Reading nanobody mutations at a bacterial toxin interface

The target is a bacterial RelE/ParE family toxin from a type II toxin-antitoxin system.

Target sequence: MLRYRIAPLARADIRAILAHSNLTFGNLARLRYEALIVQAIRDIAAAPHRFGSVERPELRGWTYHLRHSRERVRVAGEAVHSPRHLLLYRLEPGVVGIVRVLHDAMDVEQHVSRDDSP

Starting nanobody, numbered sequentially along the chain: EVQLVESGGGLVQPGGSLTLSCAASGFTFSINDMAWYRQAPGKKRELVAGISSRGVADYMDSVKGRFTISRDNAKNSVYLQMNSLRAEDTAVYYCAALVYSRTSIAGFIEYWGQGTLVTVSS

Co-folded model of the target and the binder:
Amino acid sequence: MLRYRIAPLARADIRAILAHSNLTFGNLARLRYEALIVQAIRDIAAAPHRFGSVERPELRGWTYHLRHSRERVRVAGEAVHSPRHLLLYRLEPGVVGIVRVLHDAMDVEQHVSRDDSP
Amino acid sequence: EVQLVESGGGLVQPGGSLTLSCAASGFTFSINDMAWYRQAPGKKRELVAGISSRGVADYMDSVKGRFTISRDNAKNSVYLQMNSLRAEDTAVYYCAALVYSRTSIAGFIEYWGQGTLVTVSS
């Protein structure tokens, strides 16, 4: 199991995401999203080449979409309904570095068990 | 053309076992993640198990300890061993491939098989 570190830009990304979630959907939604981000970081630290981890040479790292961790975390009985972000991370000896948290706004259509997929 | 062909579904009693197989073609199997999903009547499709290109498996909680996903890169195949089957495991099971795509922000395009029916009844 690797240790993890969150870069200053990734911390800023997370703060912006959670502030938006709170403002738009309320505090409970923010708490759920925060718990999901924490769980996803723990999941890739436990297995940095896990299902859903994609090596991205063009980004000099790996990406992992939060949807792959949604089933493992619930706050007040609910998982995050439709996660919209992915972690960009880099691997160093013994450490996973979270570099950014990116929105998936340009994703191509996906037919997997996302709650908002028809 | 990507093709995924599932087999091994059928009728089985509770507590029984089945092995599902998925034969893949049309992409480089060994470098891409594979998964099994299922969809029961009137329910949303859900991830059952996934296996990374490096062989790291991941399972939904309700199947941990009962189901085992594996892959054979030499045969371009992925398997789901299902043990201790329950009535709630009744569903159409779909093989899926998450095929690397650098133009996708998620990093892959997802392809699906036609599905194989598993029925668990007494």
């Amino acid at each position: 199991m690797l240790r993890y570190r969150i870069a200053p830009l990734a911390r800023a990304d997370i703060r912006a995401i959670l502030a938006h979630s709170n403002l738009t959907f309320g505090n409970l939604a923010r708490l759920r999203y925060e718990a999901l981000i924490v769980q996803a970081i723990r999941d890739i630290a436990a297995a940095p080449h896990r299902f859903g981890s994609v090596e991205r040479p063009e980004l000099r790292g790996w990406t992992y979409h939060l949807r792959h961790s949604r089933e493992r975390v619930r706050v007040a009985g609910e998982a995050v309904h439709s996660p919209r972000h992915l972690l960009l991370y880099r691997l160093e000896p013994g450490v996973v570095g979270i570099v950014r948290v990116l929105h998936d706004a340009m994703d191509v259509e996906q037919h997997v068990s996302r709650d908002d997929s028809p | 053309e990507v093709q995924l062909v599932e087999s091994g579904g059928g009728l089985v009693q509770p507590g029984g076992s089945l092995t599902l197989s998925c034969a893949a073609s049309g992409f480089t199997f060994s470098i891409n993640d594979m998964a099994w999903y299922r969809q029961a009547p009137g329910k949303k499709r859900e991830l059952v198990a996934g296996i990374s290109s490096r062989g790291v498996a991941d399972y939904m909680d309700s199947v941990k300890g009962r189901f085992t996903i594996s892959r054979d890169n030499a045969k371009n195949s992925v398997y789901l061993q299902m043990n201790s089957l329950r009535a709630e495991d009744t569903a159409v099971y779909y093989c899926a491939a998450l095929v690397y795509s650098r133009t996708s922000i998620a990093g892959f395009i997802e392809y699906w098989g036609q599905g194989t029916l598993v029925t668990v009844s007494s």

All structures here are computed, and every binding outcome is inferred from them rather than measured.

How does D33Q, in the binder's CDR1 loop, look for binding? Prediction: promising, with binding expected to improve. Asp33 rests against target Phe51 and hydrogen bonds to the backbone of target Gly52. Gln33 keeps both contacts and adds a hydrogen bond to the backbone of target Ser53, while binder Ile105 gains contact with target Ala105. The longer, neutral amide can both donate and accept hydrogen bonds, which probably suits this stretch of backbone. This mutant becomes the running best.

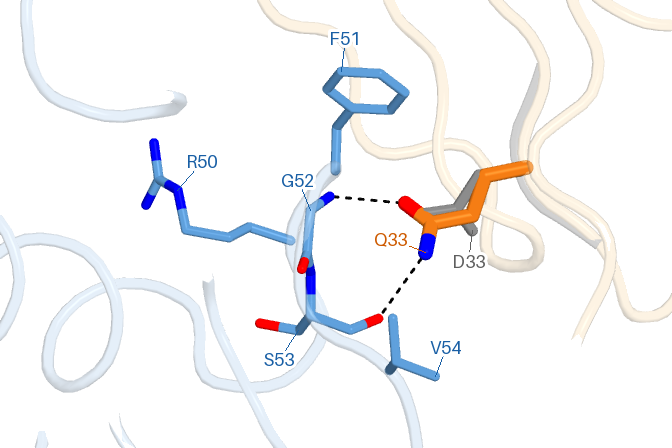
D33Q beside target Phe51, Gly52 and Ser53, with the old side chain gray, the new one orange and target residues blue. Throughout, dashed lines are the polar contacts of just the one model drawn; the description keeps to bonds found in a majority of the models.

If G107D, in CDR3, were the only difference from the running best, would binding remain the same? Prediction: no, it would decrease. Like Gly107, the aspartate only grazes target Val54 and Arg56, and it also brushes Thr63. Binder Tyr100 gains contact with target Arg56, but binder Arg102, Ile105 and Phe108 lose their packing against target Glu58, Ala105 and Val54, respectively. Adding a side chain seems to disturb the surrounding loop, so Gly107 stays.

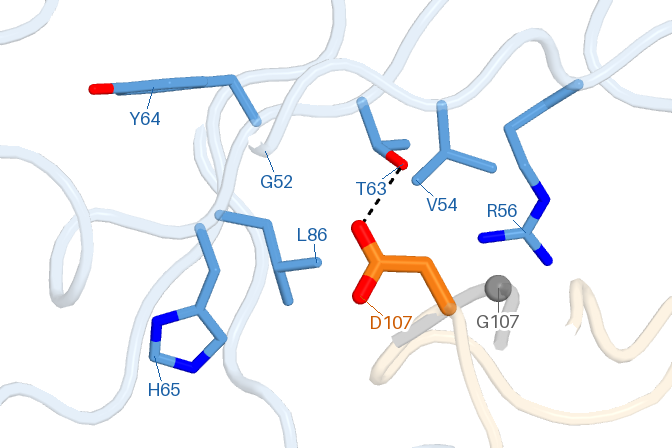
G107D with target Val54, Arg56 and Thr63.

What does L98F, in CDR3, do to the binder's affinity for the target? Prediction: it lowers it. Both leucine and phenylalanine lie against target Phe51, so the contacts do not explain the loss. The larger, more rigid ring may fit poorly where several binder residues already gather. Leu98 is kept.

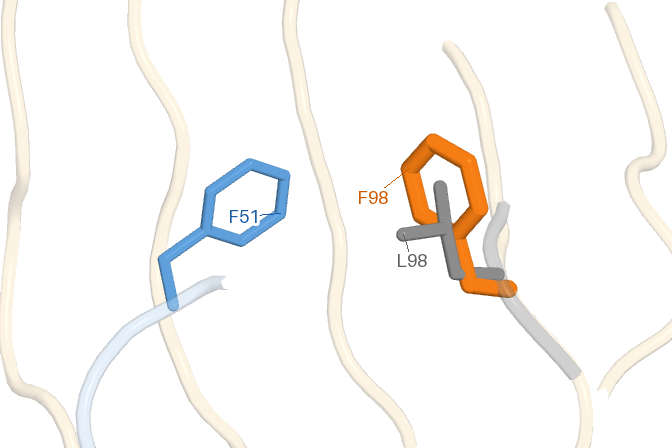
L98F beside target Phe51.

True or false: R54Q, in CDR2, strengthens binding to the target. Prediction: false; binding is essentially unchanged. Arginine and glutamine each lean on target His49 and hydrogen bond to it, which suggests that the positive charge adds little here. The running best retains Arg54.

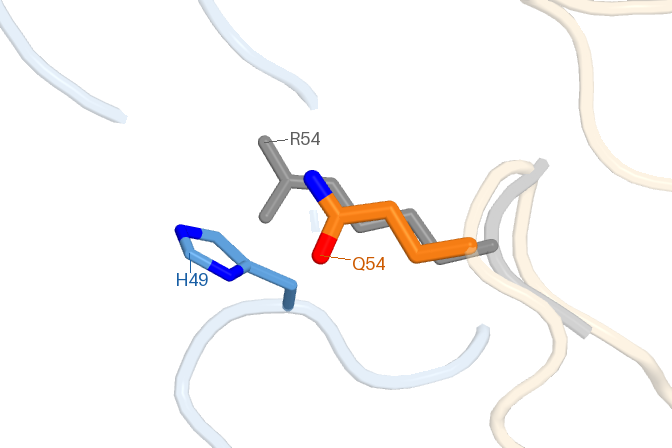
R54Q beside target His49.

How does D58T, in CDR2, look for binding? Prediction: unremarkable, with binding about the same. Asp58 forms a salt bridge with target Arg50, whereas threonine only skims Arg50 and Phe51. A salt bridge can be worth little when its charges would be equally well accommodated by water, which may be the case here. The mutation is not carried forward.

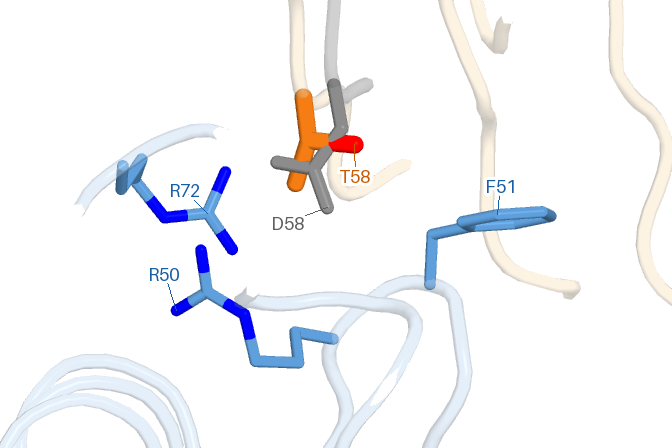
D58T with target Arg50, Phe51 and Arg72.

If I105P, in CDR3, were the only change to the running best, would binding stay level? Prediction: no, it would increase. Ile105 touches target Asp104, Ala105 and Met106, and its backbone hydrogen bonds to target Arg56. Proline keeps only the Asp104 contact and the hydrogen bond, so added packing cannot explain the gain. Its ring restricts the backbone and may hold the loop in a shape suited to the target. Pro105 joins Gln33 in the running best.

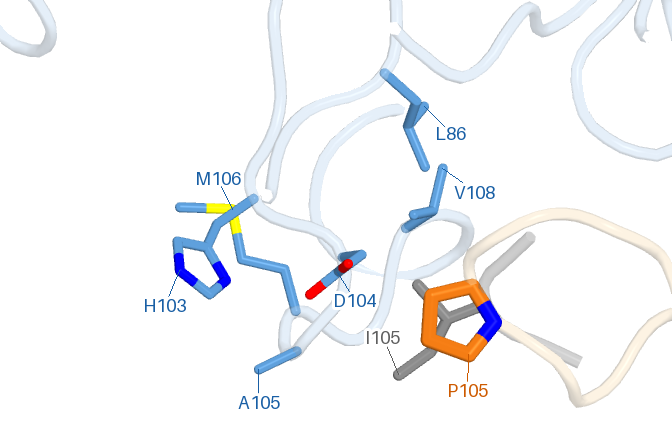
I105P with target Asp104, Ala105 and Met106.

What does R54Y, in CDR2, do to affinity? Prediction: it raises it. Tyrosine gives up arginine's hydrogen bond to target His49 but settles against both His49 and Trp62. Elsewhere, binder Tyr100 trades contact with target Val54 for Pro57. Since glutamine made little difference at position 54, the benefit plausibly comes from placing a flat ring against an aromatic patch. Tyr54 is carried forward.

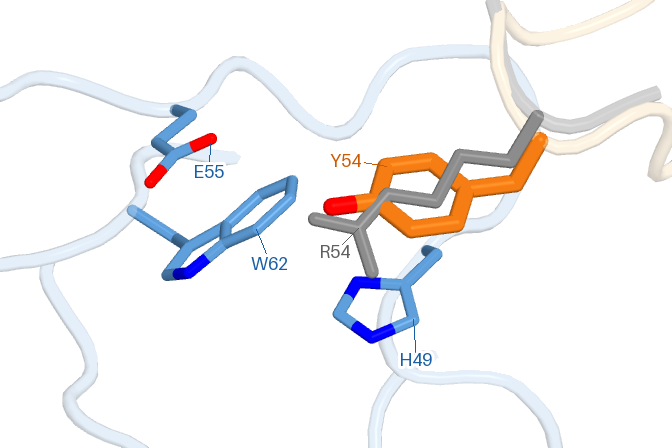
R54Y with target His49, Glu55 and Trp62.

True or false: F108Y, in CDR3, strengthens binding. Prediction: true, binding improves. Tyrosine preserves phenylalanine's contact with target Val54 and adds a hydrogen bond to target His68, while binder Tyr100 regains Val54. The added hydroxyl probably helps because it finds a polar partner without sacrificing the ring's packing. Tyr108 enters the running best.

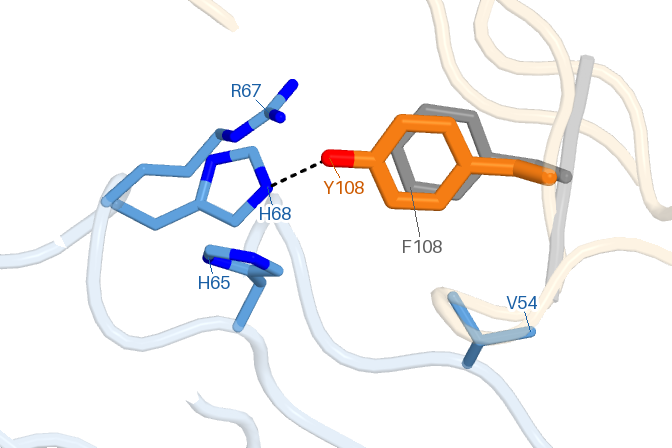
F108Y with target Val54, Arg67 and His68.

How does E110Q, in CDR3, look for binding? Prediction: neutral, with no meaningful change. Glu110 makes only glancing contact with target Arg67 in the running best, and Gln110 has no lasting partner, so there seems to be little to lose. Binder Lys44 also comes near the similarly charged target Arg70, without an evident net penalty. Glu110 remains.

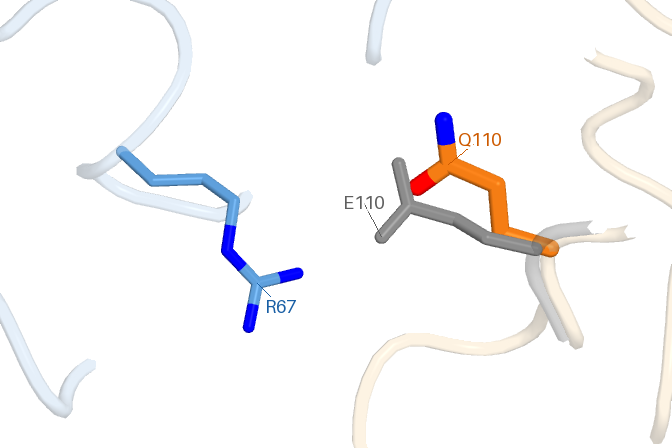
E110Q with target Arg67.

If G107S, in CDR3, were the sole difference from the running best, would binding hold steady? Prediction: no, it would weaken. Where glycine hardly meets the target, serine contacts target Val54 and hydrogen bonds to Arg56, and binder Tyr108 gains packing against target His68. However, the backbones of binder Ser104 and Pro105 lose their hydrogen bonds to target Arg56, and binder Ala106 loses its bond to target Thr63. Together with G107D, this suggests that the loop's fit depends on glycine's small size or backbone freedom. Gly107 is kept.

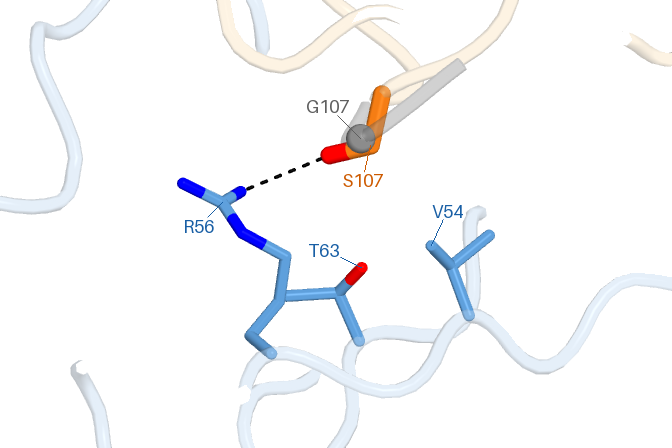
G107S with target Val54, Arg56 and Thr63.

What does Y100P, in CDR3, do to the binder's affinity? Prediction: it reduces it. Tyr100 lies against target Val54 and hydrogen bonds to target Glu58, while proline makes no consistent contact. The backbone bond from binder Ser104 to target Arg56 also disappears. Proline likely removes a useful side chain here and may bend the loop unfavorably as well. Tyr100 stays.

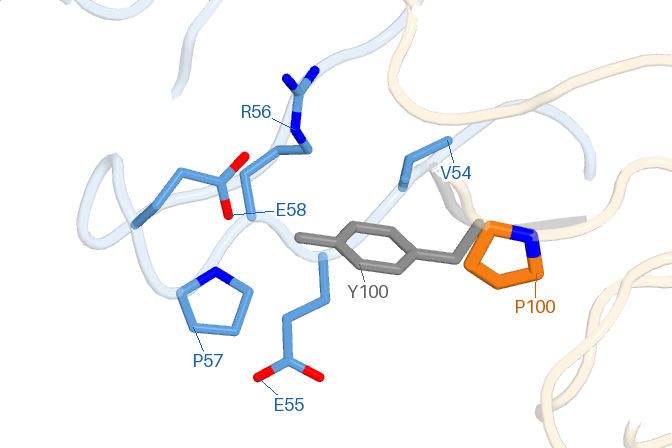
Y100P with target Val54, Arg56 and Glu58.

True or false: S52T, in CDR2, tightens binding. Prediction: false; binding gets weaker. Threonine still touches target Arg50 but lacks serine's hydrogen bond to the backbone of target His49. Binder Tyr54 parts from target His49 and Trp62, and binder Val56 from His49. New contacts appear in the binder's framework, from Lys44 to target His81 and from Glu46 and Leu47 to target Glu71, but apparently do not compensate. An extra methyl group may be enough to unseat CDR2, so Ser52 is retained.

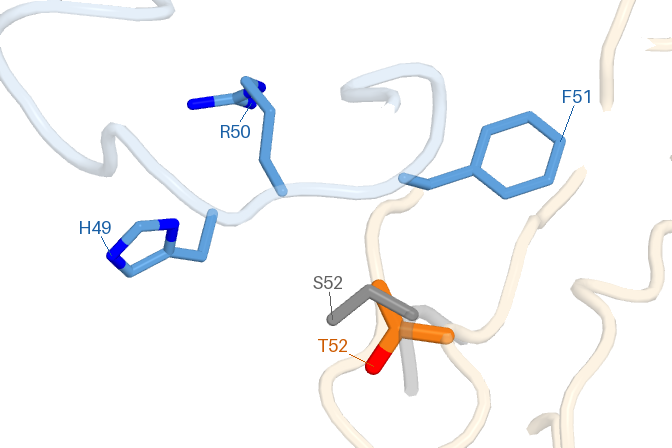
S52T with target His49, Arg50 and Phe51.

How does S104H, in CDR3, look for binding? Prediction: unremarkable, with binding much as before. Ser104 hydrogen bonds to target Arg56 through its backbone, whereas histidine merely brushes that residue. Neither the serine side chain nor this particular bond appears essential. The running best keeps Ser104.

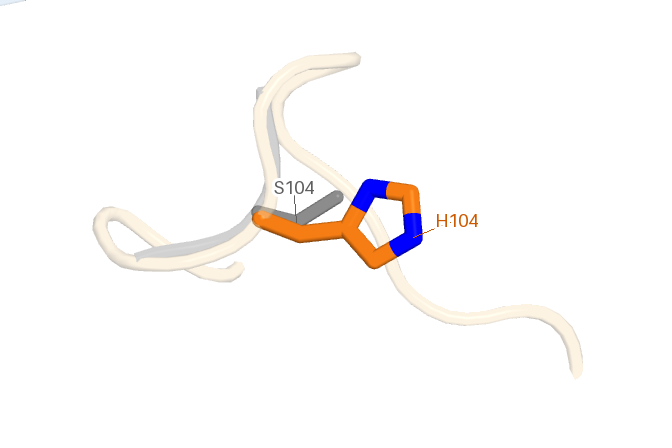
S104H in close-up, with no target residue near enough to be drawn.

If Y54D, in CDR2, were the only difference from the running best, would binding remain the same? Prediction: no, it would fall sharply. Aspartate loses tyrosine's contacts with target His49 and Trp62 and finds no stable replacement. Binder Ser52 also lets go of target His49 and Arg50, and binder Val56 of His49, although binder Lys44 gains contact with target His81. A short, charged side chain is costly to shield from water and probably cannot cover the aromatic patch, loosening its neighbors too. Tyr54 stays.

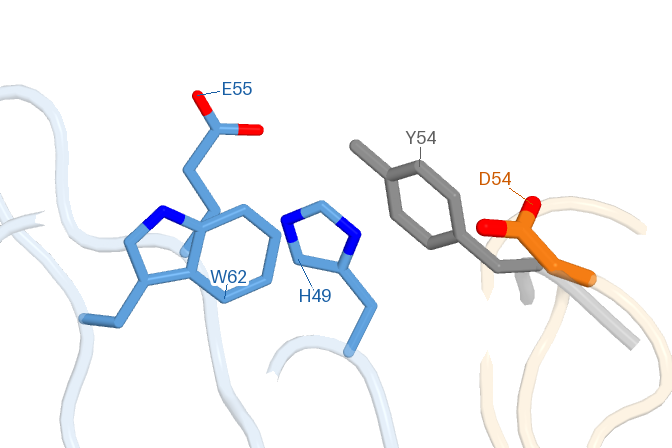
Y54D with target His49, Glu55 and Trp62.

What does Y54H do to affinity for the target? Prediction: nothing meaningful; affinity holds steady. Histidine at this CDR2 position keeps the packing against target His49 but loses Trp62. Across the variants tried here, a ring against His49 therefore seems to matter more than reaching Trp62. The running best keeps its tyrosine.

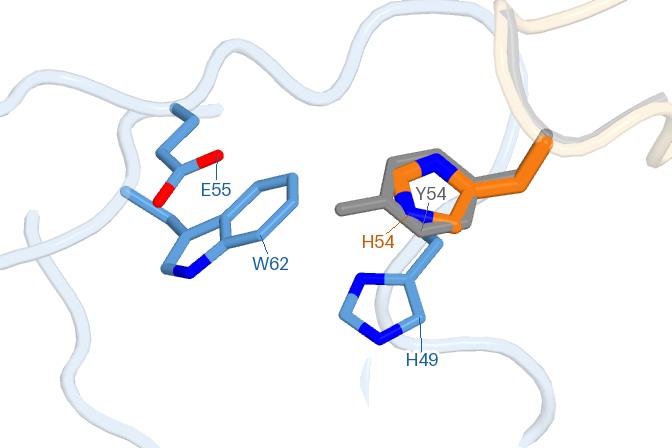
Y54H with target His49, Glu55 and Trp62.

True or false: S52E, in CDR2, strengthens binding to the target. Prediction: false; binding becomes far weaker. Glutamate stays against target Arg50 but forms no salt bridge with it, and serine's bond to the target His49 backbone is gone. As with threonine, binder Tyr54 and Val56 lose target His49, Tyr54 also loses Trp62, and binder Lys44 picks up target His81. Both mutants point to a tight site, where glutamate's length and charge may be especially disruptive. Ser52 remains.

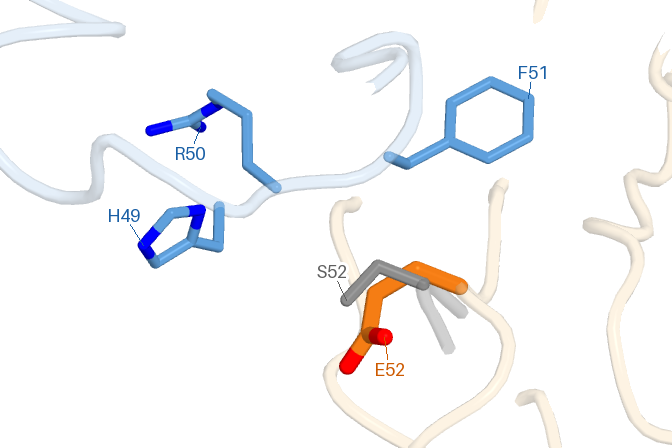
S52E with target His49, Arg50 and Phe51.

The best design overall carries D33Q, R54Y, I105P and F108Y. It is predicted to bind far better than the start, and its interface is modelled with confidence.

Final sequence: EVQLVESGGGLVQPGGSLTLSCAASGFTFSINQMAWYRQAPGKKRELVAGISSYGVADYMDSVKGRFTISRDNAKNSVYLQMNSLRAEDTAVYYCAALVYSRTSPAGYIEYWGQGTLVTVSS

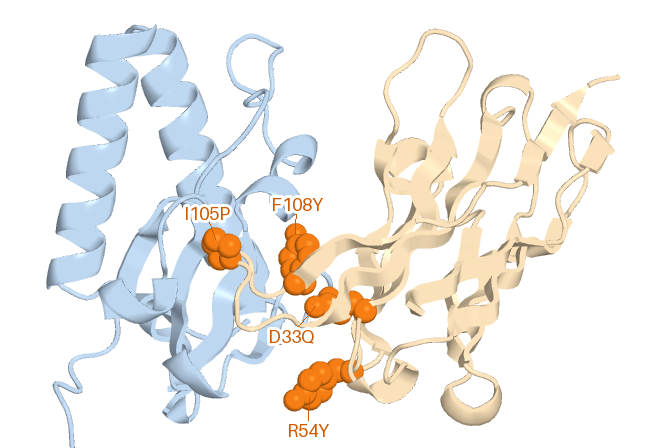
The final complex, with the target pale blue, the binder pale orange and the side chains that differ from the start as orange spheres.

The predictions favor a binder that fits closely along the target's stretch from His49 to Glu58. Binder Gln33, Ala35, Leu47 and Leu98 gather around target Phe51, with glutamine preferred to aspartate at 33, where it bonds to the adjoining backbone, and leucine preferred to phenylalanine at 98. In CDR2, they favor a small serine at 52 to hydrogen bond with the target His49 backbone, and a ring at 54, tyrosine or histidine, to lie against that residue.

In CDR3, the predictions favor tyrosines at 100 and 108, which share target Val54 and hydrogen bond to target Glu58 and His68, respectively. Proline at 105 and glycine at 107 appear to support the loop's backbone bonds to target Arg56 and Thr63. Binder positions 58, 104 and 110 each tolerate the one substitution tried. The changes to avoid, according to these predictions, are larger residues at 52, aspartate at 54, phenylalanine at 98, proline at 100 and a side chain at 107, even one that makes new contacts of its own.